Biochemist: One residue stands out on this target, an HTH domain-containing protein from Sphingobacteriaceae. It is an arginine on a strand, long and positively charged, and several VL loops gather around it. Here are the target and the starting antibody Fv, with numbering that runs sequentially along each chain.

Target sequence: MRSKINLYESLDYLISSSSTGTRKELANKFGVSERTISRYLEMMNENGAAIRYNRLKRSFCYQKPGRFIVALEFRPSI

Starting VH and VL: VH: QVQLQQSGAELVRPGASVTLSCKASGYTFTNYNIHWVKQTPVHGLEWIGTIFPFTGKAAYNQKFKGKAILTAGKSSSTAYMELRSLTSEDSAVYYCTGFIFSEAYWGQGTLVTVSA VL: DVVMTQTPLSLPVSLGDQASISCRSSQSLLYYNNNYFLHWYLQKPGQSPNLLIYKASNRASGVPDRFSGSGSGTDFTLKISRVEAEDLGVYFCSQVLQQPFTFGGGTKLEIK

Predicted complex (target, then binder):
Amino acid sequence: MRSKINLYESLDYLISSSSTGTRKELANKFGVSERTISRYLEMMNENGAAIRYNRLKRSFCYQKPGRFIVALEFRPSI
Amino acid sequence: QVQLQQSGAELVRPGASVTLSCKASGYTFTNYNIHWVKQTPVHGLEWIGTIFPFTGKAAYNQKFKGKAILTAGKSSSTAYMELRSLTSEDSAVYYCTGFIFSEAYWGQGTLVTVSA
Amino acid sequence: DVVMTQTPLSLPVSLGDQASISCRSSQSLLYYNNNYFLHWYLQKPGQSPNLLIYKASNRASGVPDRFSGSGSGTDFTLKISRVEAEDLGVYFCSQVLQQPFTFGGGTKLEIK
Repeated sequence: MRSKINLYESLDYLISSSSTGTRKELANKFGVSERTISRYLEMMNENGAAIRYNRLKRSFCYQKPGRFIVALEFRPSI
Repeated sequence: QVQLQQSGAELVRPGASVTLSCKASGYTFTNYNIHWVKQTPVHGLEWIGTIFPFTGKAAYNQKFKGKAILTAGKSSSTAYMELRSLTSEDSAVYYCTGFIFSEAYWGQGTLVTVSA
Repeated sequence: DVVMTQTPLSLPVSLGDQASISCRSSQSLLYYNNNYFLHWYLQKPGQSPNLLIYKASNRASGVPDRFSGSGSGTDFTLKISRVEAEDLGVYFCSQVLQQPFTFGGGTKLEIK
């Protein structure tokens, strides 16, 4: 759970700042496969992130203003 | 052996609510989204919304905001959709679907019939 | 919204014919490199949709090689080289690049 949250948060930061590099570079940065990076980015798009790769910026970028937020939540029993 | 098994058909009265379920098996439930899709002869296939079980957060097609509420039970590996304030326009087949291991899987569908 | 337009709406064929179904999107579906987030489904009578082609040109597991997908940008085509009885049903294209996710209106492949 914690490492998944960290990867989504790190991807969000890099995407929002146009600093991801290529999918291969992301995979190397996070020590995961390119397939894993693709899975995370595709999951973010399925949730409305509207991410596309920008060749001029060499970065995946949000096409609409926004941030991708993953949060833990405490739920008390009644 | 990925499966999405949906709950059975529902016959309900106008104004009521119903909750449909979609039980997932054969993969790590929290790693993948579940999408809900409505099918009618008039409008074809319409995306209702998407739940991400890892966060418990959902995104909705604007047309279905206030109509549908998506939730997920992590321990039961089950996604739920509540349909509120039912009218005859809500009579449809409802599917859950997801992209798991780069493939799309669909539940068998749940027929909801809203009848006075 | 990304509008998905399929043609034809109905495609009558004889068994063994070639068939071709068109799907156009109102915006480019390009995601990364030559990856297009367009999928093709077949819904056989009484069944849920089944994936045939993902990302425009990749056959899903177990899909016969008589099915092929092609296209780029906004124009996509599904081809069936030799129609069999098991291929009859309604074909849908869909995009999952940006919300709201949208489907084509369907193409009914049926016997003449």

Which arginine is it, and what surrounds it?

Structural biologist: It is target Arg52. In the starting design, VL Ser28, Leu97 and Gln98 all touch it. VH lies mostly over the helices, where Asn33 and His35 reach target Glu46 and Phe52 packs against Tyr8, Met43 and Asn47. Bear in mind that the structures and the verdicts on binding are all computed, and no experiment stands behind them.

Biochemist: Start beside that arginine, then. VL Gln98, in CDR-L3, hydrogen-bonds to target Arg52. What does Q98Y do?

Structural biologist: It brings a predicted loss, so the starting design remains the running best. The model gives no placement of Tyr98 reliable enough to read contacts from. A plausible reason is size: tyrosine is much bulkier than glutamine and may not fit where the smaller polar side chain made its bond.

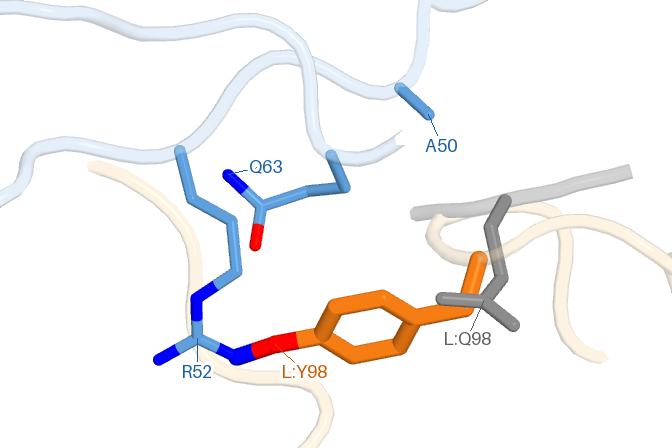
Close-up of VL Q98Y, with the old side chain in gray, the new one in orange and target Ala50, Arg52 and Gln63 in blue. Dashes in these pictures mark polar contacts in a single prediction; only those that persist from model to model count as bonds in the text.

Biochemist: Over to CDR-H2. VH Phe52 sits against target Tyr8, Met43 and Asn47. What about F52W?

Structural biologist: This mutation is expected to enhance affinity, and the mutant becomes the running best. Trp52 keeps all three neighbors and adds Phe68 and Val70. There is a price elsewhere in VH: Tyr32 loses its packing on Arg39, Asn33 its hydrogen bond to the backbone of Met43, and Thr55 its contact with Val70. The larger aromatic surface probably outweighs those losses.

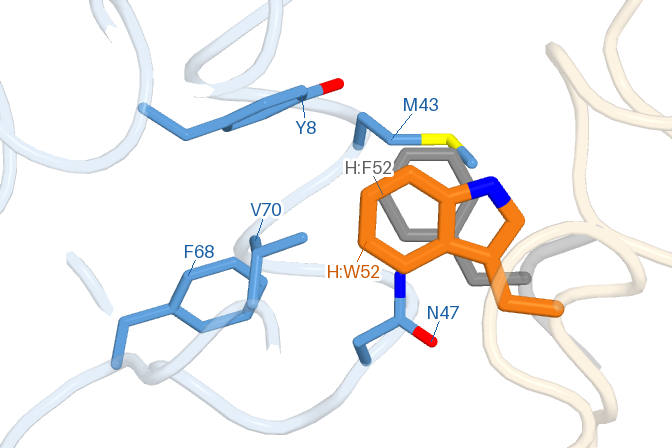
Close-up of VH F52W with target Tyr8, Met43, Asn47, Phe68 and Val70.

Biochemist: The next mutant combines VH N33D with VL L30K, Y31M and Y32L. VH Asn33, in CDR-H1, packs on target Met43 and hydrogen-bonds to Glu46 and Asn47. The other three are in CDR-L1. Leu30 only grazes Arg52. Tyr31 packs on Ile51 and Phe60 and pairs backbone to backbone with Tyr53. Tyr32 packs on Arg23, Tyr53 and Phe60 and hydrogen-bonds to the backbone of Arg23.

Structural biologist: The complex is predicted to be strongly destabilized, and the running best stands. None of the four new side chains has a trustworthy position. Like charges may contribute, since Asp33 would sit near Glu46 and Lys30 near Arg52, but with four mutations together the blame can't be assigned.

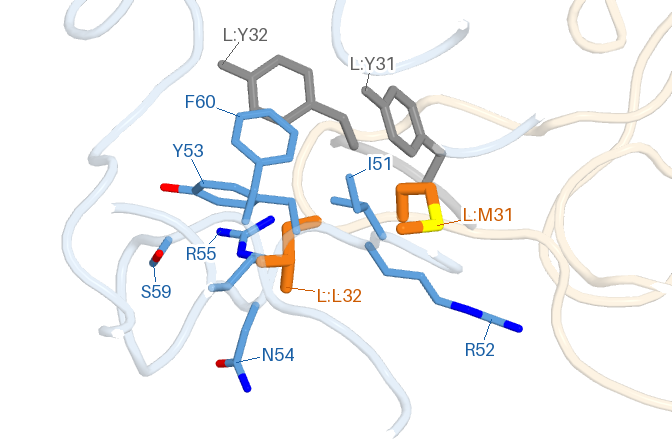
Close-up of VL Y31M and Y32L, laid onto the earlier design's pose, with target Ile51, Arg52, Tyr53, Asn54, Arg55, Ser59 and Phe60.

Biochemist: VL Gln99, in CDR-L3, hydrogen-bonds to the backbone of target Glu46 and packs on Gly48. What follows from Q99I?

Structural biologist: A large predicted loss, and the mutation is not kept. The model can't place Ile99 with any certainty. Isoleucine's side chain cannot hydrogen-bond, so the link to Glu46's backbone has no replacement, which likely explains much of the drop.

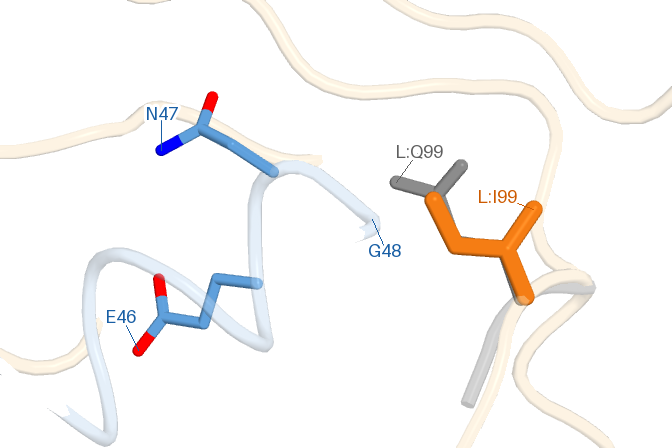
Close-up of VL Q99I, laid onto the earlier design's pose, with target Glu46, Asn47 and Gly48.

Biochemist: Back to VL Tyr32 in CDR-L1, this time alone. It covers target Arg23, Tyr53 and Phe60 and bonds to Arg23's backbone. How does Y32S fare?

Structural biologist: Affinity is expected to fall sharply, so Tyr32 stays in the running best. Ser32 has no dependable pose. Serine is polar but small, and it probably cannot replace the broad ring that covers those three residues.

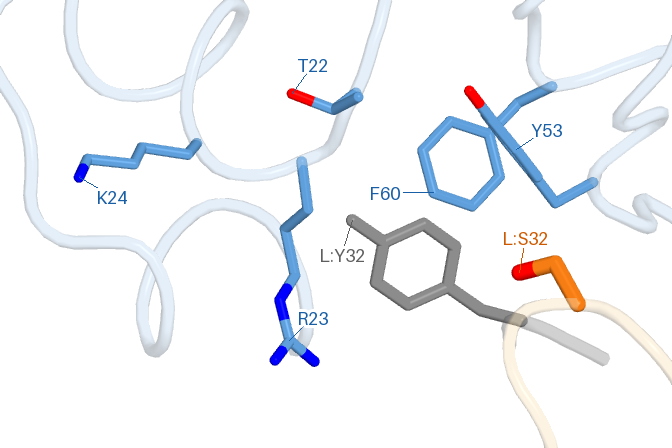
Close-up of VL Y32S, laid onto the earlier design's pose, with target Thr22, Arg23, Lys24, Tyr53 and Phe60.

Biochemist: VL Leu97, also in CDR-L3, packs on target Arg52. Consider L97N.

Structural biologist: The prediction is a large loss, and Leu97 is retained. No contacts can be read for Asn97, because its position is uncertain. My inference is that this spot wants nonpolar bulk against the arginine's long side chain, and asparagine offers little of it.

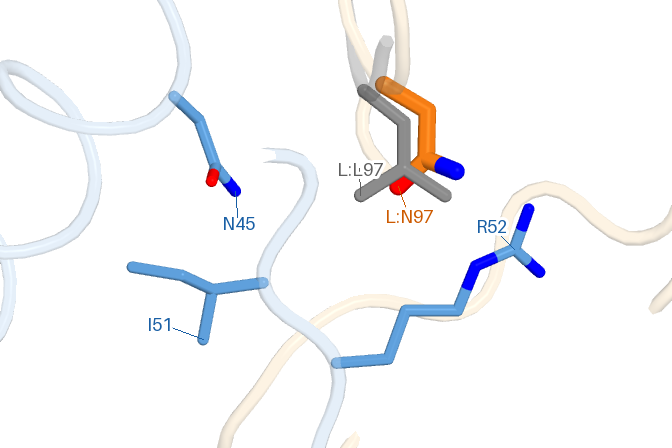
Close-up of VL L97N, laid onto the earlier design's pose, with target Asn45, Ile51 and Arg52.

Biochemist: VL Tyr31 packs on target Ile51 and Phe60, and its backbone pairs with Tyr53's. What does Y31F change?

Structural biologist: It is predicted to stabilize the complex, and this mutant is now the running best. Phe31 keeps the packing and the backbone pairing, and it also reaches target Leu41. Removing the polar hydroxyl probably suits these largely greasy surroundings.

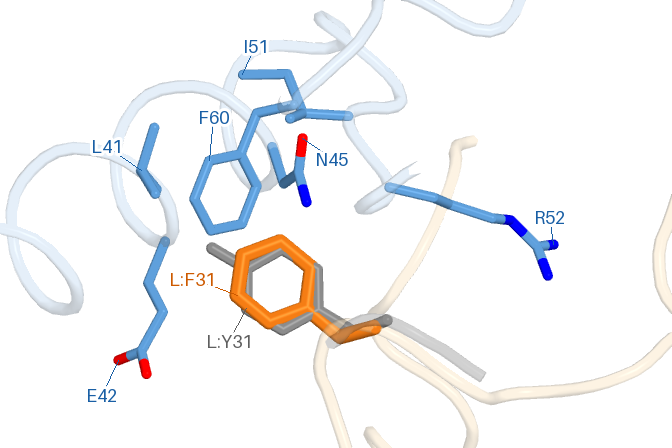
Close-up of VL Y31F with target Leu41, Glu42, Asn45, Ile51, Arg52 and Phe60.

Biochemist: Now VH N33H, F54V and S102E together with VL Q27S. VH Asn33 packs on target Met43 and bonds to Glu46 and Asn47. Phe54, in CDR-H2, packs on Met1, Ile5 and Val70. Ser102, in CDR-H3, hydrogen-bonds to Arg35. VL Gln27, in CDR-L1, has only a marginal contact with Arg52.

Structural biologist: Another large predicted loss, and all four mutations are dropped. His33 packs on Met43, Glu46 and Asn47 but bonds only to Asn47. Val54 and VL Ser27 find no lasting contact, and Glu102 just grazes Arg35. Elsewhere, VH Trp52 loses Asn47 and Val70, and VL Gln98 loses its bond to Arg52, while the backbone of VL Leu30 gains one there. Valine is probably too small to fill Phe54's place, though the group hides each mutation's share.

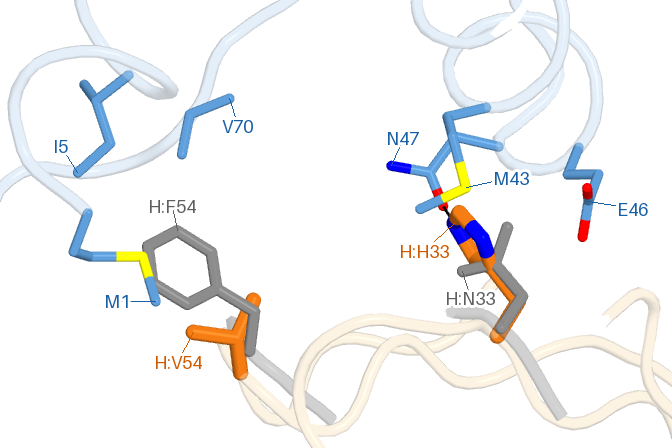
Close-up of VH N33H and F54V with target Met1, Ile5, Met43, Glu46, Asn47 and Val70.

Biochemist: VL Leu97 again, still packed on target Arg52. An acid there could attract the arginine. What of L97E?

Structural biologist: Even so, affinity is expected to drop by a large margin, and Leu97 stays. The model gives Glu97 no reliable position, so no salt bridge can be claimed. Opposite charge alone apparently does not make up for the lost nonpolar packing.

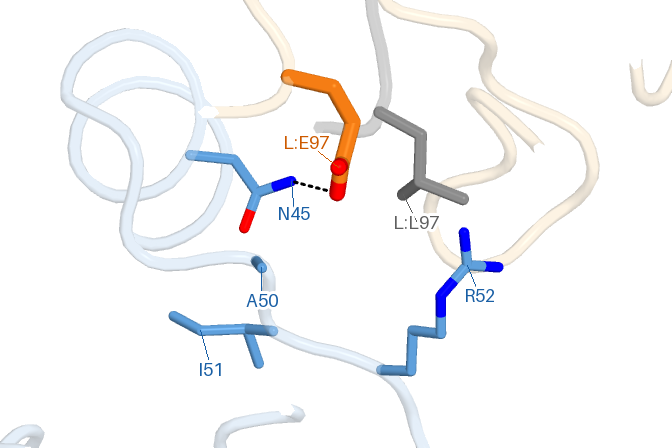
Close-up of VL L97E with target Asn45, Ala50, Ile51 and Arg52.

Biochemist: And L97P, which stays nonpolar at the same position?

Structural biologist: This too is predicted to destabilize the complex badly, so the running best is unchanged. Here the contacts can be read: Pro97 packs on target Asn45 instead of Arg52. VL Gln98 also loses its bond to Arg52, although Leu30's backbone gains one. Proline is smaller than leucine, and being nonpolar seems not to be enough if the side chain misses the arginine.

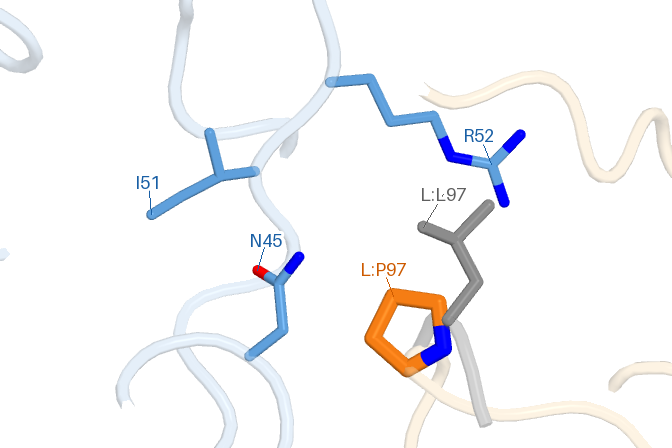
Close-up of VL L97P with target Asn45, Ile51 and Arg52.

Biochemist: The next mutant carries VH N31D, K57R and F101P with VL L97F. VH Asn31, in CDR-H1, hydrogen-bonds to target Lys4. Lys57, in CDR-H2, skims Ile69 and Ala71. Phe101, in CDR-H3, has no steady contact. VL Leu97 packs on Arg52.

Structural biologist: The group gives a predicted gain, and all four mutations enter the running best. Asp31 forms a salt bridge with Lys4. Arg57 hydrogen-bonds to the backbone of Ile69 and Val70. Pro101 packs on Arg39 and bonds to it through its own backbone. VL Phe97 spreads over Ala50, Arg52 and Gln63. VL Ser28 and the backbone of Leu30 also gain bonds to Arg52, while VH Trp52 loses Asn47, VL Tyr32 its bond to Arg23's backbone and Gln98 its bond to Arg52. Better-matched charge and a larger aromatic surface are likely contributors, but nothing here separates the four.

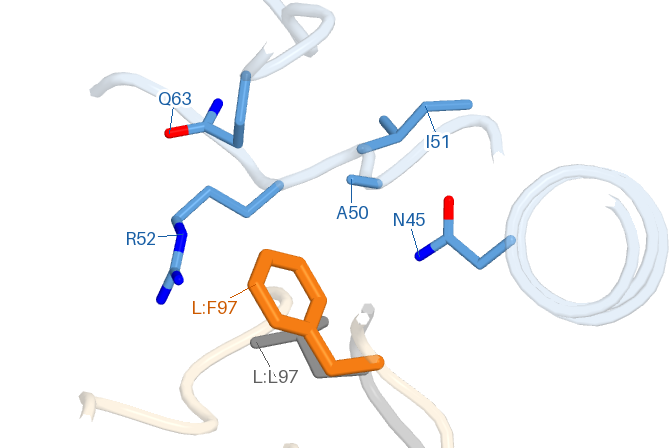
Close-up of VL L97F with target Asn45, Ala50, Ile51, Arg52 and Gln63.

Biochemist: Take VH Y32H and W52R with VL F31S and Q99S. VH Tyr32 packs on target Arg39, and Trp52 on Tyr8, Met43, Phe68 and Val70. VL Phe31 packs on Leu41 and Phe60 and pairs with Tyr53's backbone. Gln99 bonds to Glu46's backbone and packs on Gly48.

Structural biologist: A large loss is predicted, and none of the four is adopted. All the new side chains lack a credible placement. Replacing Trp52 and Phe31 with polar residues probably strips nonpolar contact from both chains, but the individual effects stay mixed.

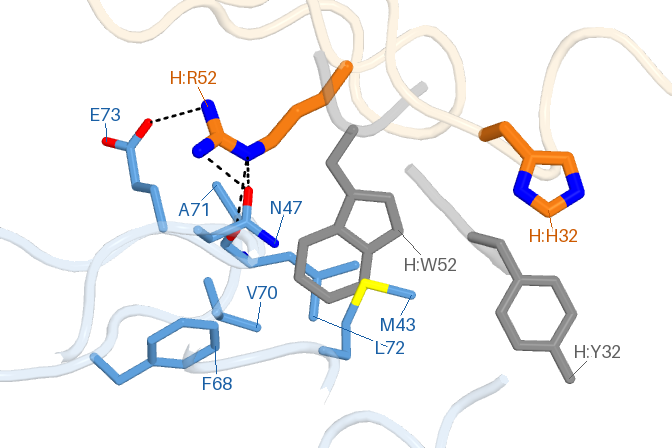
Close-up of VH W52R and Y32H with target Met43, Asn47, Phe68, Val70, Ala71, Leu72 and Glu73.

Biochemist: Now VH W52L with VL F37Y, F97L and Q99A. Trp52 and Gln99 have the contacts just described. VL Phe37, in CDR-L1, lightly brushes target Glu42, Asn45 and Ile51, and Phe97 covers Ala50, Arg52 and Gln63.

Structural biologist: Affinity is expected to be greatly reduced, and the running best holds. Leu52 keeps only Tyr8, Leu97 only Arg52, and Ala99 merely grazes Gly48 and Lys64. Tyr37 does gain packing and a hydrogen bond at Glu42. In VH, Thr50 gains contact with Glu46, and Asn33 swaps its packing on Met43 for a bond to that residue's backbone, while His35 loses its bond to Glu46 and Phe54 loses Met1. Three smaller side chains probably leave too much surface uncovered, though their shares can't be separated.

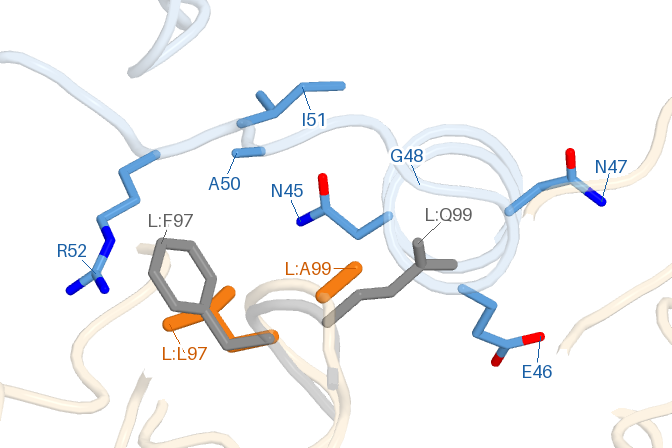
Close-up of VL F97L and Q99A with target Asn45, Glu46, Asn47, Gly48, Ala50, Ile51 and Arg52.

Biochemist: VH Phe99, in CDR-H3, hydrogen-bonds to target Arg39 through its backbone. Does F99L matter, given that leucine has the same backbone?

Structural biologist: Yes, there is a predicted loss, and Phe99 stays. The bond to Arg39 disappears, and Leu99 only skims Glu46. VL Tyr32 regains a bond to Arg23's backbone, which does not compensate. Perhaps the larger aromatic ring helps hold the loop in place, but the contacts do not show how.

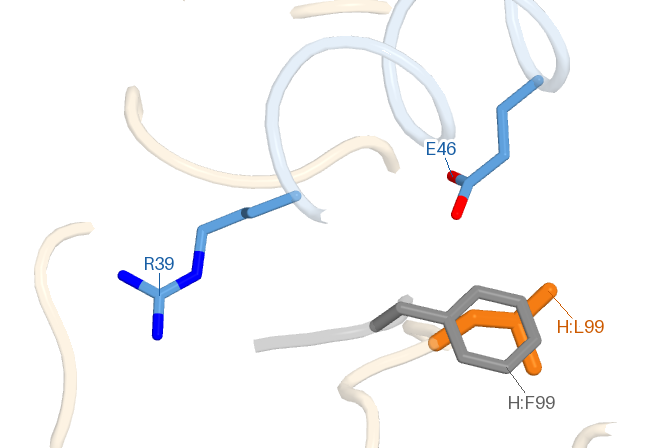
Close-up of VH F99L with target Arg39 and Glu46.

Biochemist: VL Leu30, in CDR-L1, also uses its backbone, in a hydrogen bond to target Arg52. What about L30G?

Structural biologist: The complex is predicted to be destabilized, so the mutation is left out. Gly30 barely meets Arg52, and its backbone bond is gone. VL Phe97 also loses Ala50, although VH Trp52 regains Asn47 and VL Gln98 regains Arg52. Glycine has no side chain, which may leave this stretch of the loop less well held.

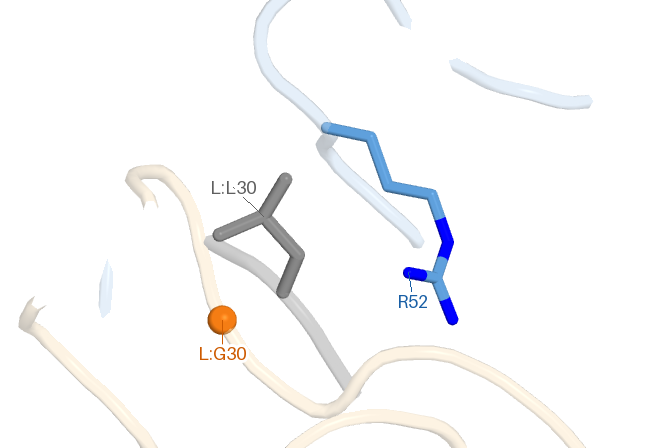
Close-up of VL L30G with target Arg52.

Biochemist: VL Val96, in CDR-L3, lies at the edge of target Asn45 and Glu46. And V96I?

Structural biologist: Predicted affinity is essentially unchanged, and Val96 is kept. Ile96 still touches Asn45 only faintly. Swapping one nonpolar side chain for a slightly larger one probably matters little where contact is so light.

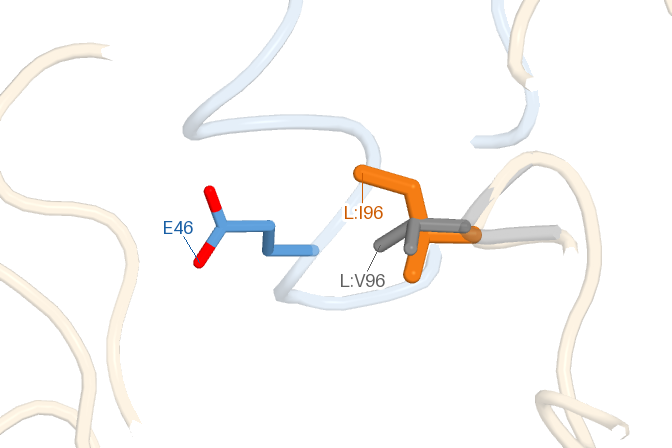
Close-up of VL V96I with target Glu46.

Biochemist: Then VH N33Y, R57M and F99D with VL L30Y. Asn33 packs on target Met43 and bonds to Glu46 and Asn47. Arg57 bonds to the backbone of Ile69 and Val70. Phe99 and VL Leu30 make their backbone bonds to Arg39 and Arg52.

Structural biologist: The mutant shows a large predicted loss, and the running best is not replaced. No new side chain is placed with confidence. One likely factor is that methionine cannot supply Arg57's hydrogen bonds, but the four mutations cannot be told apart.

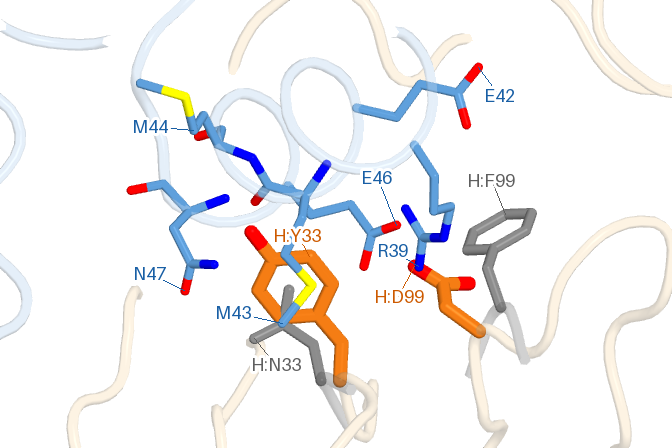
Close-up of VH N33Y and F99D, laid onto the earlier design's pose, with target Arg39, Glu42, Met43, Met44, Glu46 and Asn47.

Biochemist: So which design finishes as the overall best?

Structural biologist: The one carrying VH N31D, F52W, K57R and F101P with VL Y31F and L97F. It is predicted to bind far better than the starting design.

Final VH and VL: VH: QVQLQQSGAELVRPGASVTLSCKASGYTFTDYNIHWVKQTPVHGLEWIGTIWPFTGRAAYNQKFKGKAILTAGKSSSTAYMELRSLTSEDSAVYYCTGFIPSEAYWGQGTLVTVSA VL: DVVMTQTPLSLPVSLGDQASISCRSSQSLLFYNNNYFLHWYLQKPGQSPNLLIYKASNRASGVPDRFSGSGSGTDFTLKISRVEAEDLGVYFCSQVFQQPFTFGGGTKLEIK

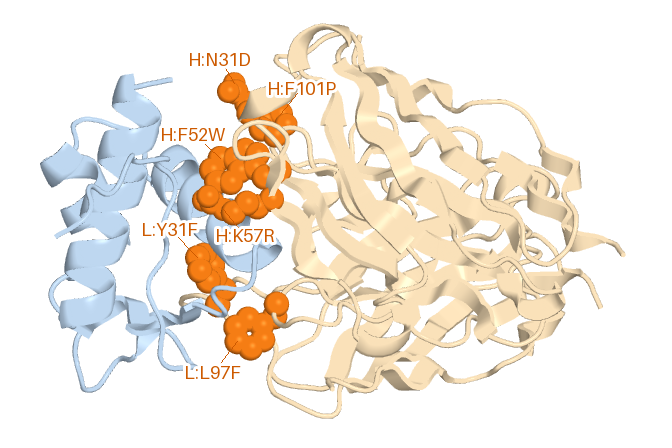
The whole final complex, with the target in pale blue, the binder in pale orange and the side chains that differ from the start as orange spheres.

Biochemist: What does this target want from a binder?

Structural biologist: The predictions favor broad aromatic side chains on both chains. At VH 52, tryptophan covers Tyr8, Met43, Phe68 and Val70; leucine and arginine appear only in losing groups. At VL 31, phenylalanine beats tyrosine, and at VL 32 the tyrosine should stay, since serine alone costs a lot.

Around Arg52, VL 97 favors large nonpolar side chains. Asparagine, glutamate and proline each fail there alone, while phenylalanine's benefit comes from a group and is less certain. VL 30 should not be glycine.

Biochemist: And the polar positions?

Structural biologist: VL Gln99 looks important for its bond to Glu46's backbone: isoleucine alone is costly, and serine and alanine sit in losing groups. Asn33 in VH is best left alone, though its replacements were only tried in company. An acid at VH 31 facing Lys4, and an arginine at VH 57 reaching the backbone of Ile69 and Val70, look sensible but have not been isolated.

Biochemist: What should a designer avoid?

Structural biologist: Shrinking the aromatic contacts, giving up side chains that bond to the target's backbone, and trusting opposite charge alone to win over Arg52. VH Phe99 also deserves to be kept, even though its recorded bond comes from its backbone. VL 96 appears more forgiving, at least toward isoleucine.